The target is a G-D-S-L family lipolytic protein from Desulfovibrionales.

Target sequence: MITILALGDSLTAGYGLGPGKSFADLLQEALVQEGWQVKVINGGVSGDTTLDGLRRSSGLLRHGPDLVIVELGPNDFFMELPLSEVQQNLDRIVEVCLDSGARVLLAGFESLQGFYPGYAQGFHTVYREISAARQVSFVPDFLPGIPDNPELTLPDGVHPNEEGTRRIVEHILPYVREELSRIKDAD

Starting minibinder sequence: MSLEEAERRLRGRRDPSGRYDYVRVERIERPGDRPVWIVYYRDPDGRVVIIRHVLPEANFERHLAAA

Predicted structure:
């Protein structure tokens, strides 16, 4: 049994969706349908910043996950929190996950560039620098084509609806499969 | 939009899933008149679960209009 921890915010938690419809739920369903013996722990908390996620990480890492999907930063972005703090928090999250023995998939958010373009360039650079320095797997955009798409979002234009969540899972699956293959090969 | 008006429009509503009750709303002031809104919800049974719905101003207004 492979344990995946989804450490994130509303996009992981499934804000606004019915039971069993979160990113974590649909990711697990897709992987099990492909023949993987996996459990996906939903470690999403709506509204969490990178600092909030860091503070929760030690408790969640007690589950002993084999892979952590780190999906944090959009709330820092909306609040335009200092990029040095965002970088410090995300780097520390990745570090503690690696120190626990887990592999890490870091998720970026390049689809957000249209909201705060001057801040966005630095924000997206943070993820690229961390993934390179820590040599972890990196998906540059967690939710491509989702923001401002009324077919794929709740009425707020930001949070994915059920179909948007399915699209996110489809997008993320190749990255997760590669990580799971590496876990299986090392076993 | 004023905090008082937002509070009035949110009172008695539930989150988009219909499972969680509105508790309160915050308006976080930002330079350049770009406030961020946080709507708080909780389990109708009063459990500790607090759900934060964080939105820039324009997205918050769209959220309110959909009610």

All structures and binding changes are computed, not measured, with outcomes reflecting how a model rates each variant's interface.

The first step, R30L in a binder loop, is predicted to weaken binding. Arg30 forms a salt bridge with target Glu80 and hydrogen-bonds to the target backbone at Met79 and Glu80. Leucine still rests against both residues but cannot make these polar interactions. The starting design remains the current lead.

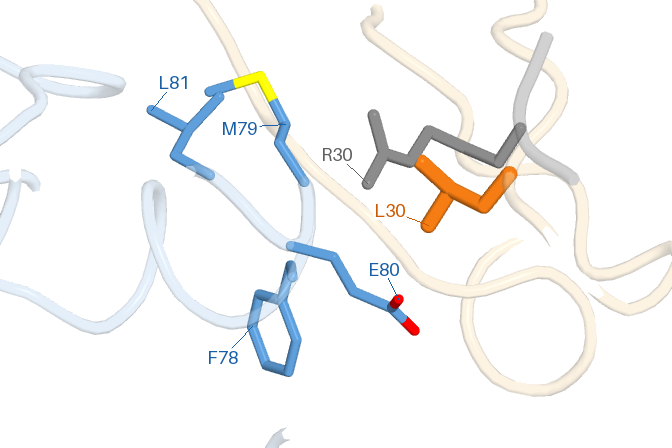
R30L beside target Met79 and Glu80, with the old side chain gray, the new one orange and target residues blue. Only one of the repeated predictions is pictured each time, with dashes for its possible hydrogen bonds; the text follows the consensus of the predictions, so the two can differ.

With V36E in the binder's second strand, predicted affinity decreases sharply. Val36 only grazes target Phe78 and Met79, yet the glutamate variant cannot be placed reliably on the target. A charge is probably costly beside these hydrophobic side chains, and valine stays.

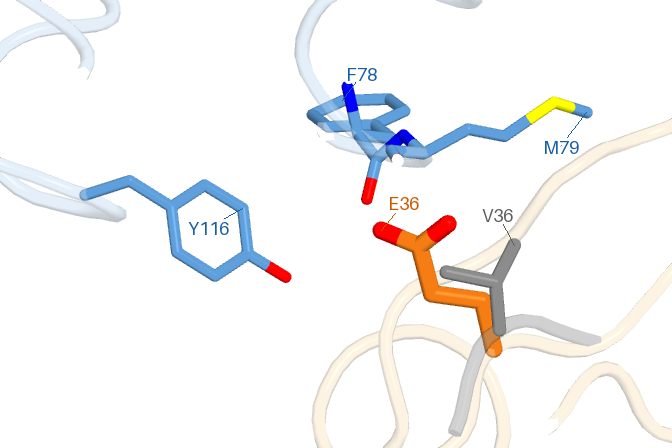
V36E laid onto the earlier design's pose, near target Phe78, Met79 and Tyr116.

R52F, in the binder's third strand, ranks far lower than the current lead. Arg52 makes a backbone hydrogen bond with target Gly47 and salt bridges with target Asp48 and Asp52. The variant has no dependable binding mode, plausibly because an aromatic ring cannot complement this acidic pair.

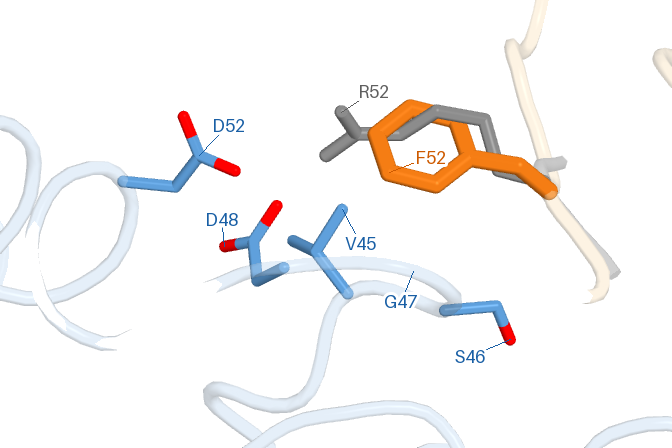
R52F laid onto the earlier design's pose, near target Gly47, Asp48 and Asp52.

The loop substitution P16K is expected to give a much weaker binder and is dropped. Pro16 lies against target Tyr15, Gly16 and Leu154, whereas the lysine variant's placement is uncertain. A long, charged side chain may be a poor replacement for a compact ring that also restrains the loop.

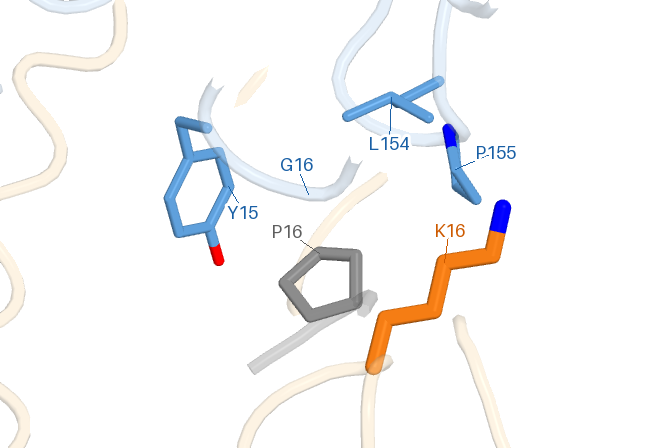
P16K with target Tyr15, Gly16, Leu154 and Pro155.

Predicted binding is much weaker with R62E, in the binder's second helix. Arg62 forms a salt bridge with target Asp148 and leans on target Asp156. The variant yields no trustworthy pose, but repulsion between glutamate and these aspartates is a likely cause. Arginine is retained.

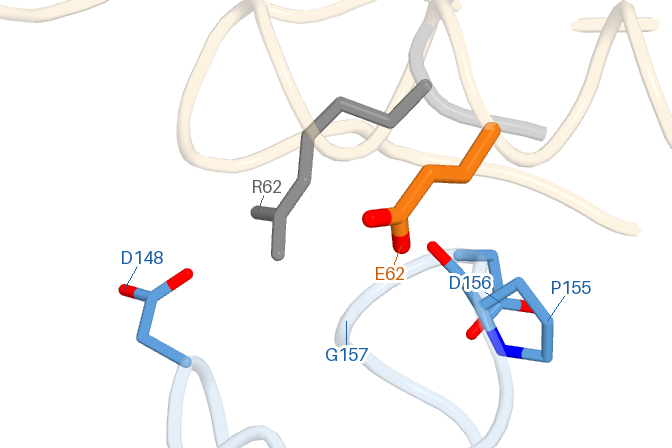
R62E with target Asp148 and Asp156.

P16V returns to the binder loop and ranks lower than the current lead. Valine keeps proline's contact with target Tyr15 but loses those with Gly16 and Leu154. Binder Ile51 also leaves target Tyr15, while binder Val36 and His53 gain contacts with target Phe78 and His159, respectively. Both substitutions at position 16 suggest that proline's shape suits this loop.

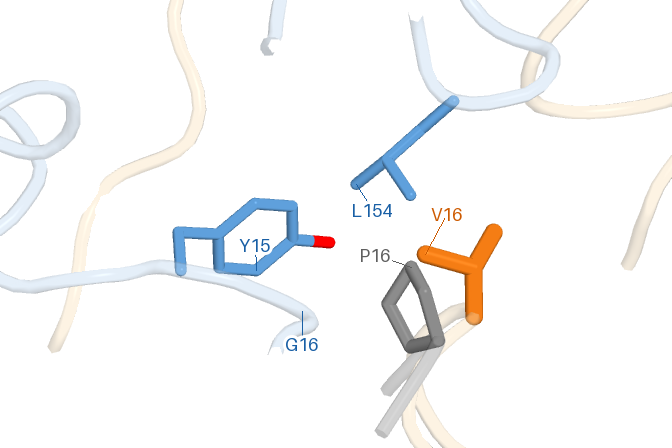
P16V with target Tyr15, Gly16 and Leu154.

Y41F removes a hydroxyl from the binder's second strand, and predicted affinity decreases. Either ring only brushes target Tyr15. Elsewhere, binder His53 gains contact with target His159 and binder Pro16 loses target Gly16. These small shifts do not clearly explain the result, and tyrosine stays.

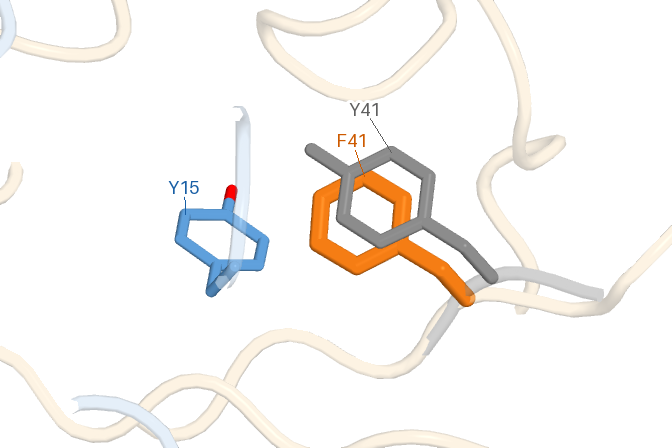
Y41F beside target Tyr15.

H53L, in the binder's third strand, is predicted to strengthen binding greatly. His53 hydrogen-bonds to target Tyr15 and Asp156, and leucine gives up both bonds while staying against Tyr15. The nearby binder loop changes its contacts: Pro16 releases the target, Asp15 and Tyr20 settle against target Tyr15, and Asp15 hydrogen-bonds to it. The tyrosine may be better served by a nonpolar neighbor on the strand and a polar partner in the loop. This variant becomes the current lead.

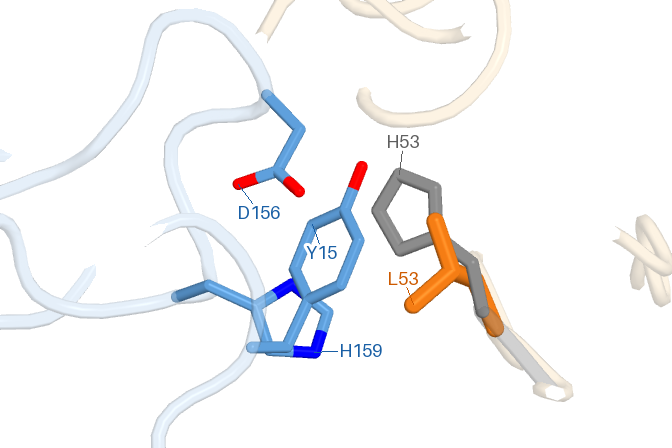
H53L with target Tyr15, Asp156 and His159.

On this new background, the loop substitution D15V ranks far lower and is discarded. Asp15 touches and hydrogen-bonds to target Tyr15, whereas valine makes no lasting contact. The binder shifts, and its Arg19 and Arg30 lose hydrogen bonds to the target backbone at Leu17 and Met79, respectively. The aspartate appears to help hold the binder in position.

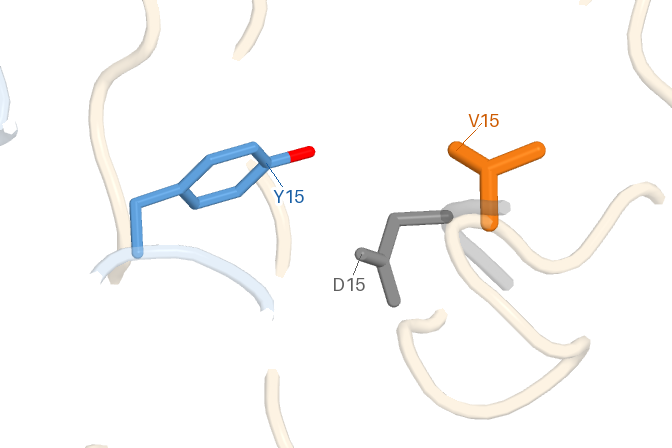
D15V beside target Tyr15.

Predicted affinity decreases steeply with R52V in the third strand. In the current lead, Arg52 hydrogen-bonds to the backbone of target Gly47 and pairs with target Asp48 and Asp52, but with valine no reliable complex emerges. Valine generally suits strands, so the likelier problem, as with phenylalanine, is the loss of a long, positive side chain. Arginine stays.

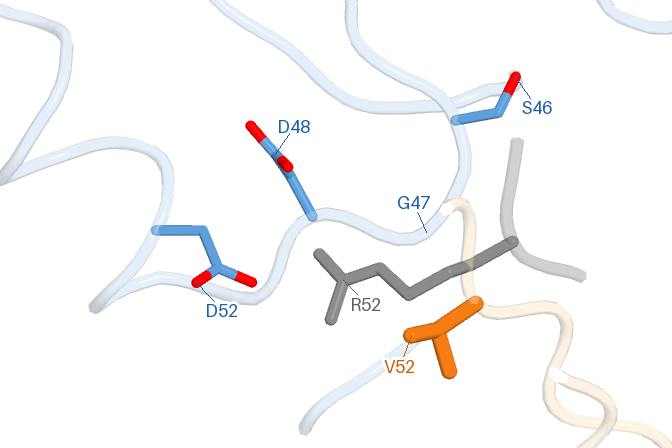
R52V with target Gly47, Asp48 and Asp52.

The A66R variant, altered near the end of the second helix, is expected to be a weaker binder and is not kept. Arginine sits against target Pro155 as alanine does and finds no charged partner, while binder Ile51 gains contact with target Tyr15. The contacts offer no clear cause for the decline.

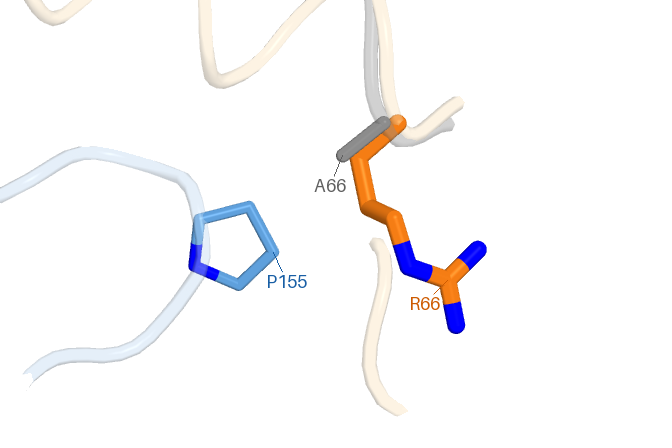
A66R beside target Pro155.

V54G removes a side chain from the third strand, and predicted binding is much weaker than for the current lead. Val54 rests on target Asn75, while glycine scarcely reaches Asn75 or Phe78. Binder Arg30 trades its hydrogen bond to the target backbone at Met79 for bonds at Phe77 and Phe78, and binder Arg19 loses its bond to target Leu17. Glycine probably leaves a gap and loosens the strand.

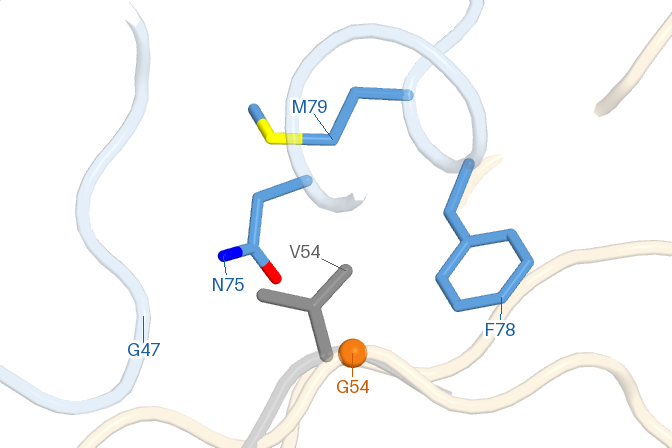
V54G with target Asn75 and Phe78.

The next step retries R30L, now alongside Leu53, and predicted affinity is essentially unchanged. Leucine again keeps contact with target Met79 and Glu80 without arginine's polar bonds. Binder Arg34 gains a salt bridge to target Glu80 and contact with Tyr116, and binder Val54 reaches target Phe78. These gains may offset the loss, suggesting that the value of Arg30 depends on its surroundings. The substitution is not carried forward.

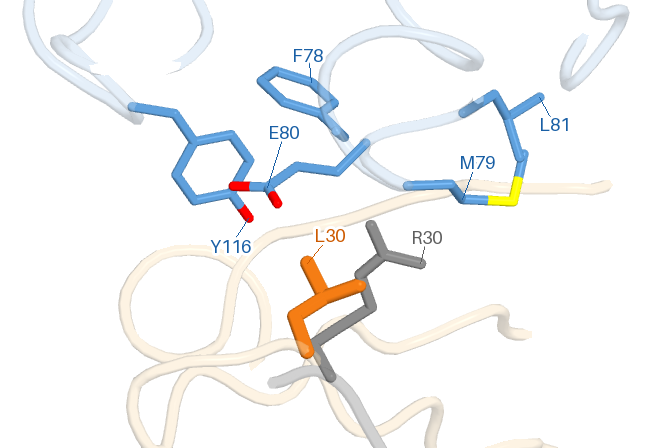
R30L with target Met79, Glu80 and Tyr116.

With V48P, in the loop before the binder's third strand, predicted affinity increases. Val48 has no consistent contact with the target, whereas proline nestles against target Val45. Binder Ile51 gains contacts with target Tyr15 and Ser46, and binder Arg52 adds a backbone-to-backbone hydrogen bond with Ser46. Proline may fix the loop in a shape that extends the strand's pairing with the target. This variant becomes the current lead.

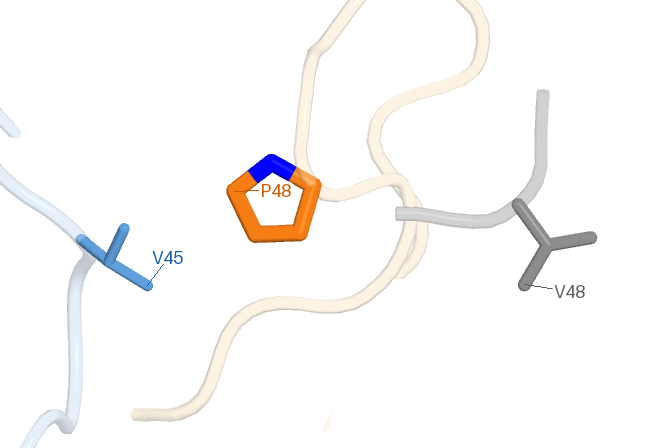
V48P beside target Val45, with the old binder laid onto the new pose.

V36I, in the second strand, ranks about level with the current lead and is not adopted. Val36 by now lies against target Phe78 and Met79. Isoleucine keeps only Phe78, and binder Arg30 loses its packing against target Glu80. Set beside the glutamate result, this suggests that nonpolar character matters more here than exact size.

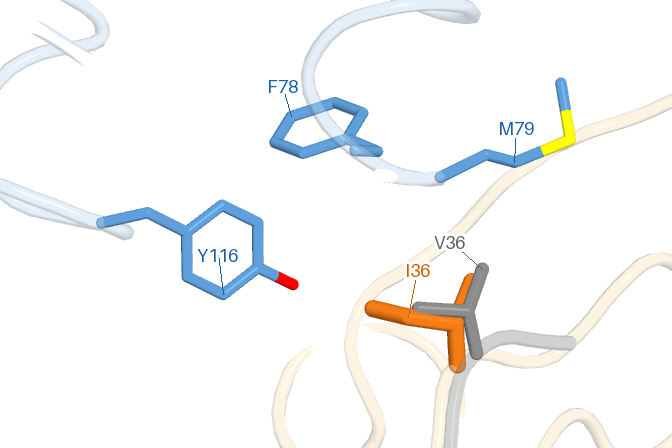
V36I with target Phe78, Met79 and Tyr116.

I51N, in the third strand, is predicted to weaken binding, so isoleucine stays. Ile51 touches target Tyr15 and Ser46, but asparagine retains only Ser46. Binder Val36, Pro48 and Pro56 also lose contact with target Phe78, Val45 and Phe115, respectively. A polar amide probably covers the tyrosine ring less well, and the effect seems to spread across the interface.

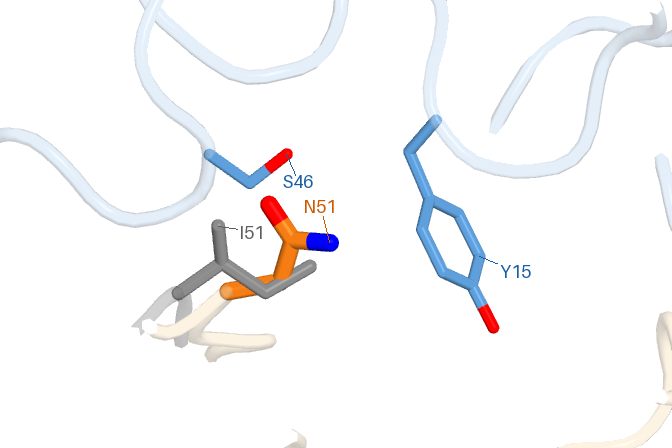
I51N with target Tyr15 and Ser46.

The best design overall carries H53L and V48P. It ranks far higher than the starting design, and its interface is predicted with confidence.

Final sequence: MSLEEAERRLRGRRDPSGRYDYVRVERIERPGDRPVWIVYYRDPDGRPVIIRLVLPEANFERHLAAA

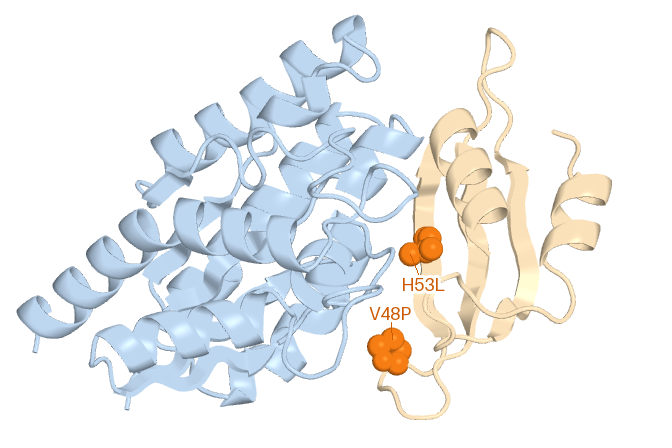
The final complex, with the target pale blue, the binder pale orange and the H53L and V48P side chains as orange spheres.

The predictions favor a binder whose third strand pairs with the target backbone at Ser46 and Gly47, preceded by a proline at position 48 against target Val45. Target Tyr15 is best surrounded by nonpolar side chains at binder positions 51 and 53, together with Tyr20 and a hydrogen-bonding Asp15. The acidic patches call for positive charge, with binder Arg52 facing target Asp48 and Asp52, and binder Arg62 facing target Asp148. Compact nonpolar side chains suit binder position 54 at target Asn75, position 36 at target Phe78 and Met79, and position 66 at target Pro155. Binder Ile28, Leu55, Pro56 and Asn59 also contact the target but are untested, and the benefit of Arg30 depends on the background.

The predictions disfavor removing or reversing the charge at binder positions 52 and 62, and placing glutamate at 36, asparagine at 51, glycine at 54, valine at 15 or arginine at 66. At least in the starting design, they also favor leaving binder Pro16 and Tyr41 in place.